Scientist: How does a small protein grip a helical surface where greasy side chains lie among lysines, arginines and serines? The target is a transposase IS30-like HTH domain-containing protein from Flavobacteriaceae, possibly just one domain of it.

Target: MVRKKNRRLTLKERVQIETLLQQNKTKAYIAKTLNRSRSTITREVNKWVQSHKDTYAAELANWNAKDNDLNKRNTDKISIHKKLRMYVFKGLLSQWTPKQIAGKIKLEYPNDPIMSISHESIYRYIYTKSQASLNKNSSNY

Starting minibinder: MSSFRFIFRVFDRFFVKILANEFKDEDFVEGYEKLKGKENVTDEDLRELRDAAYKALEKEMKR

This is the structural model for those sequences.
Amino acid sequence: MVRKKNRRLTLKERVQIETLLQQNKTKAYIAKTLNRSRSTITREVNKWVQSHKDTYAAELANWNAKDNDLNKRNTDKISIHKKLRMYVFKGLLSQWTPKQIAGKIKLEYPNDPIMSISHESIYRYIYTKSQASLNKNSSNY
Amino acid sequence: MSSFRFIFRVFDRFFVKILANEFKDEDFVEGYEKLKGKENVTDEDLRELRDAAYKALEKEMKR
């Protein structure tokens, strides 16, 4: 059983991580400031920052963590259903936000239970796919 | 982050990689590989890559 408070970072803590990283503070300093283990801070930061070109985005990291908790057992709907996946890709390529995509698909396909998706699920799909790739290619960026 | 540009910089990096694995379109993959090594990716570079991705998507939808 996982103790909720000591395992999951809050949005406030993630904003502090973002701010302190922007100030060039070390992960050790951040861990001390937040009263969290160095391994917790290192693991969180390395999830999103693999090279000097990467940035830590607190709101996106928090959405990813929150969504994973709520849908931990769920199969990725976008990965399974090609029609839904193509619609989402088309929306993103048309410069729509995930929220716009979720709203418009509901209007266009009101009676199709496959053709429905939340904006959180779209963010999760992209970060989940990218997270799997980053875990395999963590070197030399 | 509310900016559309921020979404494109964060999501375009990961999203384009997902598309490169999903679509085997030669023109799109070539465009992606060209931009992958650039230090300063411009808005025009992203627009061109997005246009290529859209064309690849249309081909895939016709299959």

Colleague: It has to cover nonpolar surface while accommodating the charges nearby. The starting binder lays helices 1 and 3 across target M86, F89 and L93, and its E22 and E60 form salt bridges with target R85 and K82. Every structure and binding outcome we discuss comes from computation rather than experiment.

Scientist: What does F14M/Y54M do, in helices 1 and 3 respectively?

Colleague: Predicted affinity increases, making this the current lead. Binder M14 keeps target S130 but gives up L134, while binder M54 keeps target K90 and adds L93. Binder I18 also gains target F89, and E60 gains target M86. Flexible methionine may settle better against the nonpolar patch, though neither mutation is tested alone.

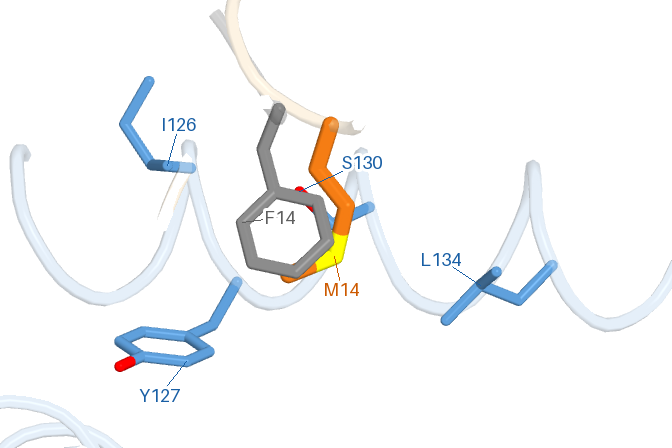
F14M near target I126, Y127, S130 and L134, with the old side chain gray, the new one orange and target residues blue. Only one of the repeated predictions is pictured each time, with dashes for its possible hydrogen bonds; the description keeps to bonds found in a majority of the models.

Scientist: And R13L/R50G, in the same helices?

Colleague: Predicted affinity decreases. Binder R13 only grazes target D54, and leucine finds no lasting partner. Binder R50 rests against target L93, which glycine hardly reaches. Arginine's long carbon stem may be useful packing material, and glycine could also loosen the helix.

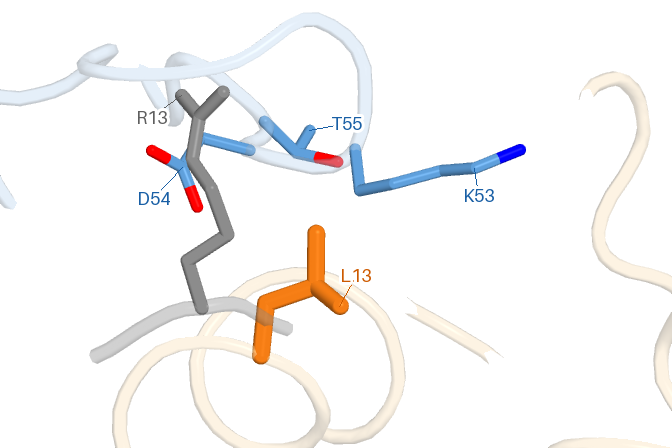
R13L near target K53, D54 and T55, with the old binder overlaid on the new pose.

Scientist: What about F6I in the N-terminal loop, with R50A in helix 3?

Colleague: This variant decreases predicted affinity. It cannot be placed reliably, so its contacts are unknown. In the current lead, F6 has no stable partner while R50 meets target L93, so I suspect the shortened arginine.

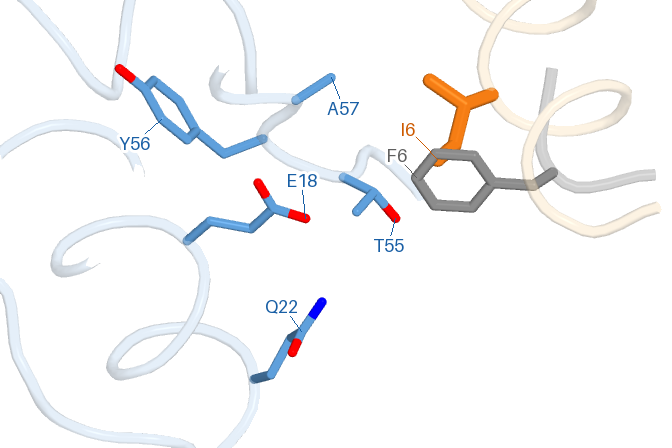
F6I with target E18, Q22, T55, Y56 and A57.

Scientist: How does M14G/V16F fare, both in helix 1?

Colleague: Predicted affinity increases, and both mutations carry forward. Glycine retains only a trace of methionine's contact with target S130. Binder F16 brushes target L93, where valine had no steady contact, and binder L19 now meets L93 too. Helix 1 may sit more snugly, but these small changes don't fully explain the gain.

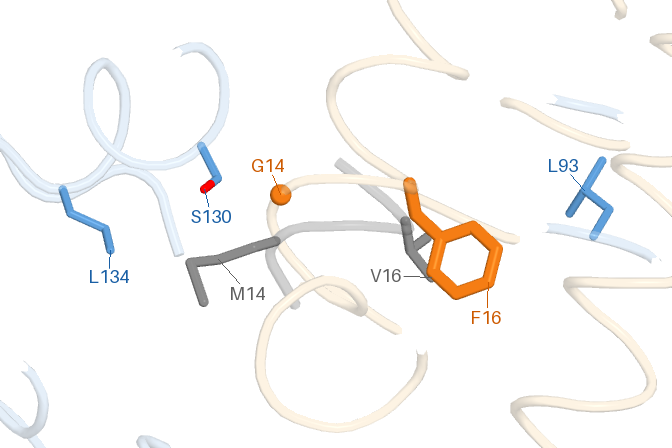
M14G/V16F with target L93, S130 and L134.

Scientist: What happens with F16G/A53I, in helices 1 and 3?

Colleague: There is a large decrease in predicted affinity, and no dependable bound arrangement emerges. Binder A53 lies against target L93, where a branched isoleucine might not fit. Glycine also removes the ring at binder position 16 and may weaken that helix, so either mutation could be responsible.

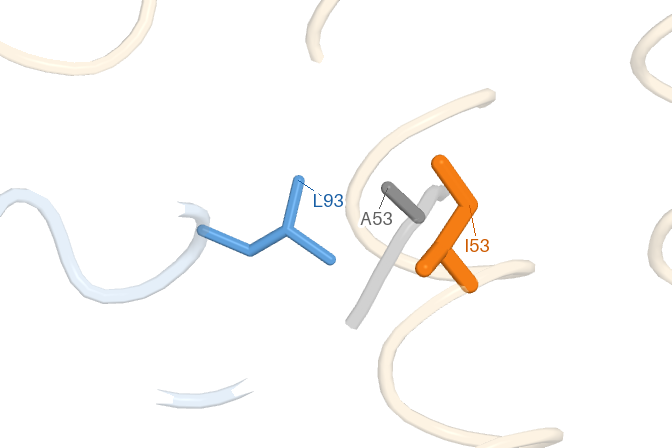
A53I beside target L93.

Scientist: And F4Y in the N-terminal loop, with I18T in helix 1?

Colleague: Predicted affinity decreases. Binder Y4 keeps target Q95 and adds T97. However, binder I18 nestles among target F89, Y125, I126 and K129, whereas threonine merely skims F89, Y125 and K129. A smaller, polar side chain probably fills this largely nonpolar space poorly.

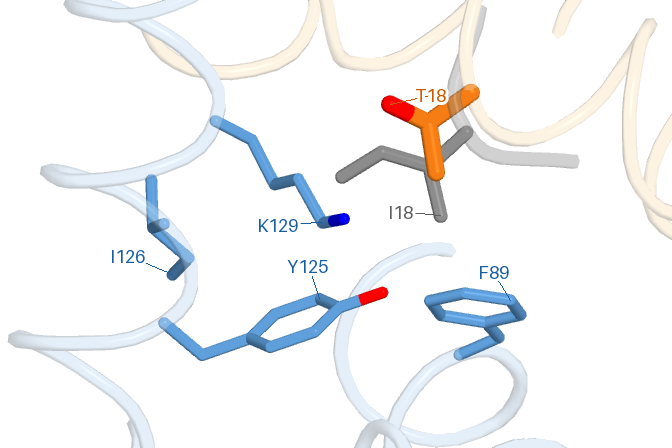
I18T with target F89, Y125, I126 and K129.

Scientist: What does F8R/F23W do, in that loop and helix 1?

Colleague: It decreases predicted affinity. Binder position 8 loses a faint contact with target Q95. Binder F23 spans target M86 and F89, but tryptophan retains only F89. The pose shifts, bringing some new contacts but separating binder I18 from target F89. The larger ring may be awkward here.

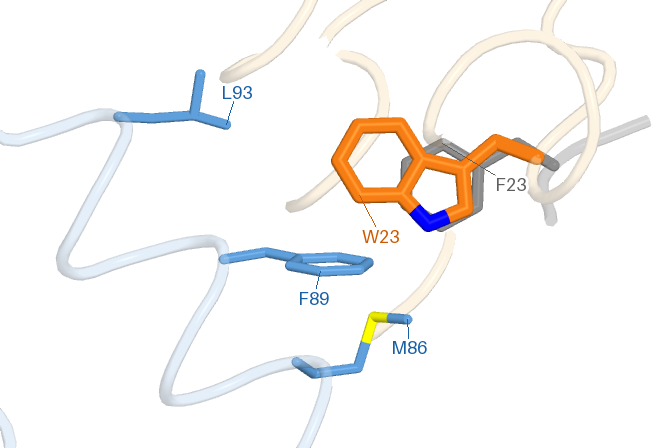
F23W with target M86, F89 and L93.

Scientist: How about F11W/R13Q, within helix 1?

Colleague: Predicted affinity is about unchanged, so the current lead stays. Binder F11 contacts target I126, and tryptophan extends to L92, P98 and Y123 as well. Binder Q13 removes a positive charge near target K53. Both look helpful, but the binder moves and its F4 leaves target Q95, perhaps offsetting any benefit.

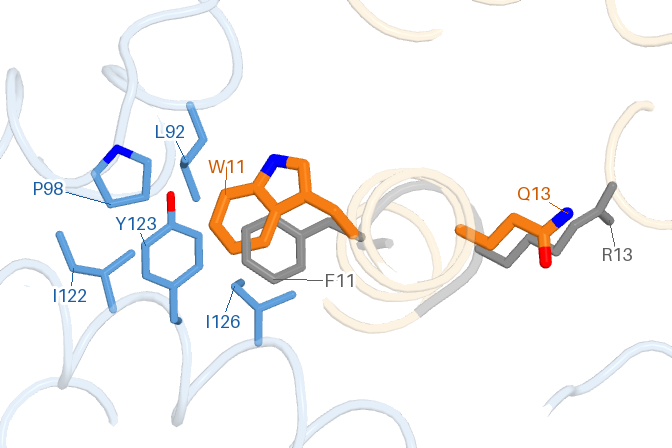
F11W/R13Q with target L92, P98, I122, Y123 and I126, the old binder overlaid on the new pose.

Scientist: What about E22G in helix 1, with R63Y at the C-terminus?

Colleague: Predicted affinity decreases sharply, and the variant's placement is uncertain. Binder E22 pairs with target R85 and lies against M86 and F89, none of which glycine can reproduce. Binder R63 only grazes target K82, so losing the glutamate seems the likelier cause.

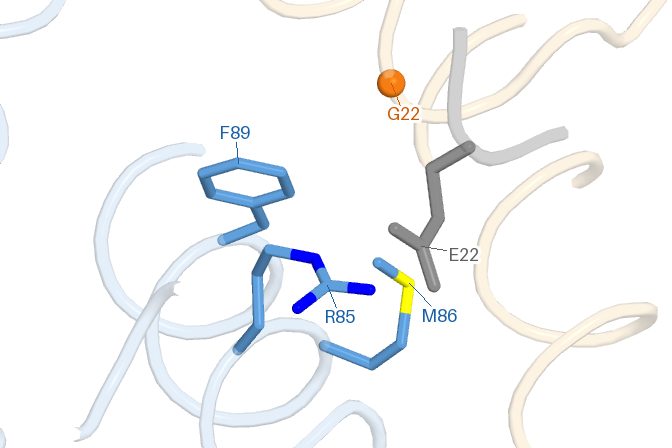
E22G with target R85, M86 and F89.

Scientist: And F6K/M54Y, changing the loop and restoring tyrosine in helix 3?

Colleague: Predicted affinity holds roughly level, and neither mutation is kept. In the current lead, F6 touches target A57, L60 and Y123, contacts that lysine drops. Binder Y54 covers target K90 and L93 just as methionine does. The pose adjusts, with binder F11 gaining target L92 and E60 making a backbone hydrogen bond to target K82, which may compensate.

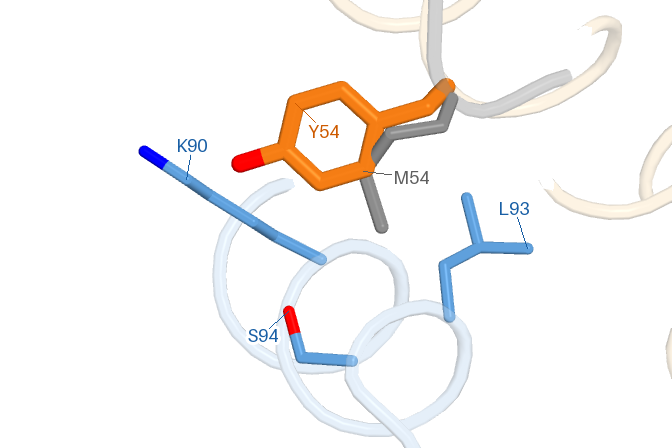
M54Y with target K90, L93 and S94.

Scientist: What comes of F11L/F15I, a turn apart in helix 1?

Colleague: A decrease in predicted affinity. Binder L11 keeps target I126 and adds P98 and Y123. Binder I15 holds target F89, L92 and L93 but loses I126, and the pose shifts. The aromatic rings may fill this surface better than smaller aliphatic groups do.

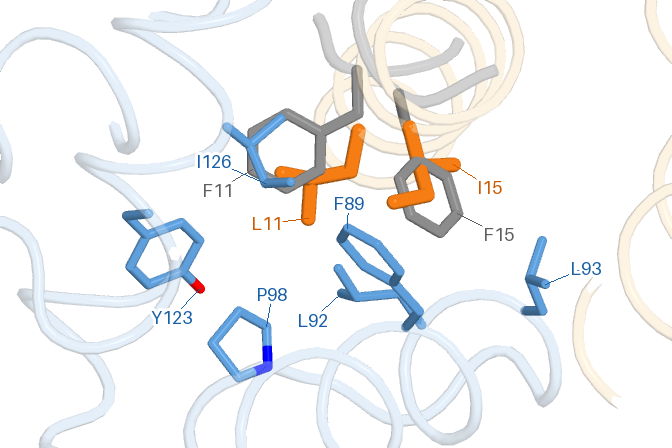
F11L/F15I with target F89, L92, L93, P98, Y123 and I126.

Scientist: How does F15M in helix 1 fare with the loop mutation E39D?

Colleague: Predicted affinity decreases greatly. Methionine keeps target L92 and L93 but misses F89 and I126, and binder E22 loses its packing against target R85 and F89. Binder position 39 gives up only a glancing contact with target H52. That suggests the F15 ring helps seat the whole helix.

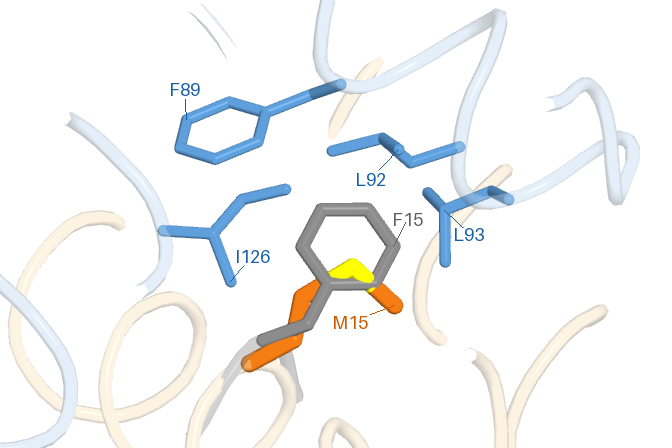
F15M with target F89, L92, L93 and I126.

Scientist: What about F6Y/F11W, in the N-terminal loop and helix 1?

Colleague: Predicted affinity stays much the same, and the current lead stands. In a shifted pose, binder Y6 leaves target L60 and Y123 and scarcely reaches A57. Binder W11 meets target I126, as phenylalanine does. Tryptophan again appears tolerated, without a clear advantage.

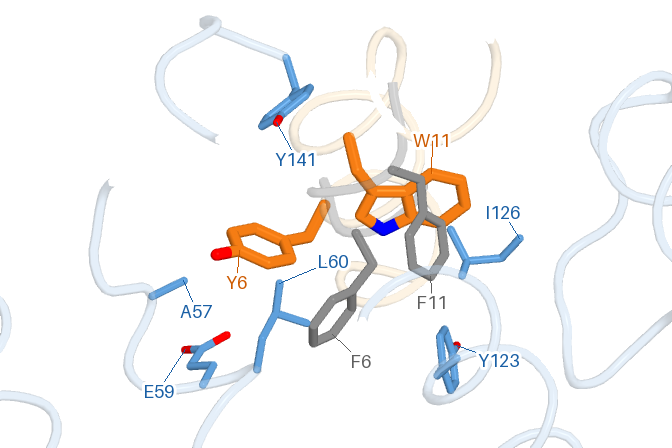
F6Y/F11W with target A57, E59, L60, Y123, I126 and Y141.

Scientist: And F6R/L19M, in those same segments?

Colleague: Predicted affinity increases, and this becomes the current lead. Arginine gives up the ring's contacts with target A57, L60 and Y123, while methionine keeps leucine's partners, target F89 and L93. The binder repositions: its F11, K17 and L57 gain target L92, L134 and M86, respectively, while its F4, I18 and E22 lose target Q95, F89 and M86. The benefit may lie in that reseating, which can't be assigned to either mutation alone.

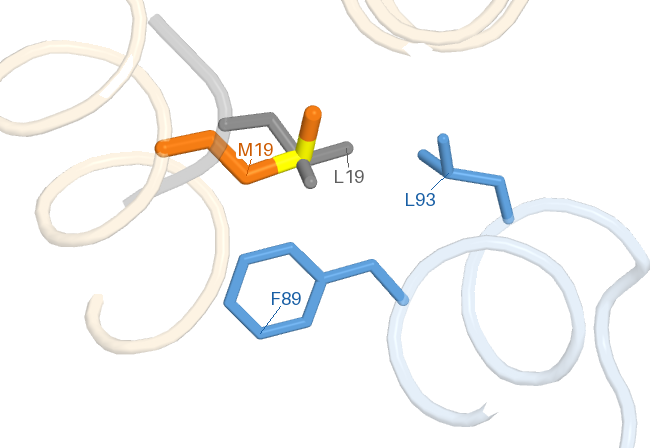
L19M with target F89 and L93.

Scientist: What does F11L/D12L do, at adjacent helix 1 positions?

Colleague: It decreases predicted affinity steeply. Binder L11 retains target Y123 and I126 but trades L92 for P98. Binder D12 has no stable partner, and its replacement just brushes target L92. New contacts, including a salt bridge from binder R6 to target E18, don't rescue it. Losing the ring may be costly, as may replacing a charge with a greasy group.

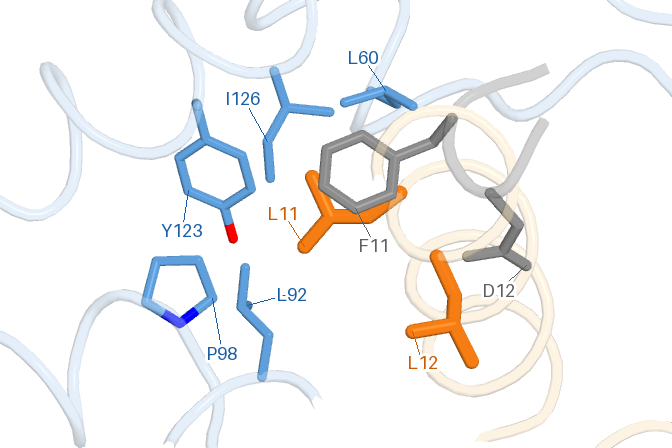
F11L/D12L with target L60, L92, P98, Y123 and I126.

Scientist: And F11L paired with R63K at the C-terminus?

Colleague: Predicted affinity again decreases by a wide margin. Leucine keeps target I126 but loses L92 and Y123, and binder F15 also slips off I126. R63K preserves the charge and sacrifices only a faint contact with target K82, so suspicion falls mainly on F11L.

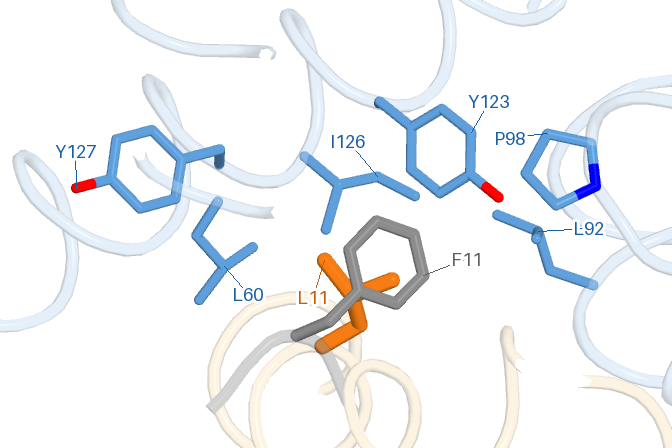
F11L with target L60, L92, P98, Y123, I126 and Y127.

Scientist: How about F11L/F15L in helix 1?

Colleague: Predicted affinity decreases. Binder L11 exchanges target L92 for P98, while L15 retains the ring's partners, target F89, L92, L93 and I126. Touching the same residues need not mean fitting them equally well. The contacts don't explain why this loss is milder than with F11L/R63K.

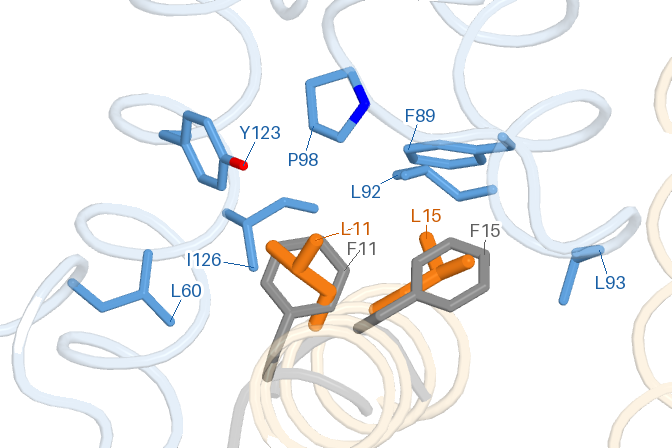
F11L/F15L with target L60, F89, L92, L93, P98, Y123 and I126, the old binder overlaid on the new pose.

Scientist: Which design comes out best overall?

Colleague: The one carrying F6R/F14G/V16F/L19M/Y54M relative to the start. Its predicted affinity is far higher, and its interface is modelled with confidence.

Final sequence: MSSFRRIFRVFDRGFFKIMANEFKDEDFVEGYEKLKGKENVTDEDLRELRDAAMKALEKEMKR

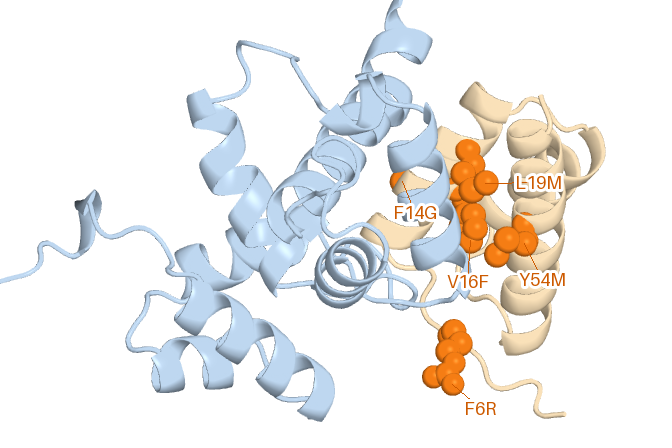
The final complex, with the target pale blue, the binder pale orange and side chains that differ from the start as orange spheres.

Scientist: So what does this target want from a binder?

Colleague: The predictions favor a hydrophobic face over target M86, F89, L92, L93 and I126, although paired mutations make each residue's role an inference. On binder helix 1, that means an aromatic ring at 11, phenylalanine at 15 and 23, isoleucine at 18 and a nonpolar chain such as methionine at 19. Position 14 needs no bulk. On helix 3, they favor a long R50, a small A53, methionine or tyrosine at 54, and the retained L57, all around target L93. At the edge, binder E22 and E60 complement target R85 and K82, while loop position 6 tolerates polar replacements.

They disfavor swapping the binder's rings at 11 and 15 for aliphatic chains, making 18 polar, enlarging 23 or 53, and cutting back E22 or R50.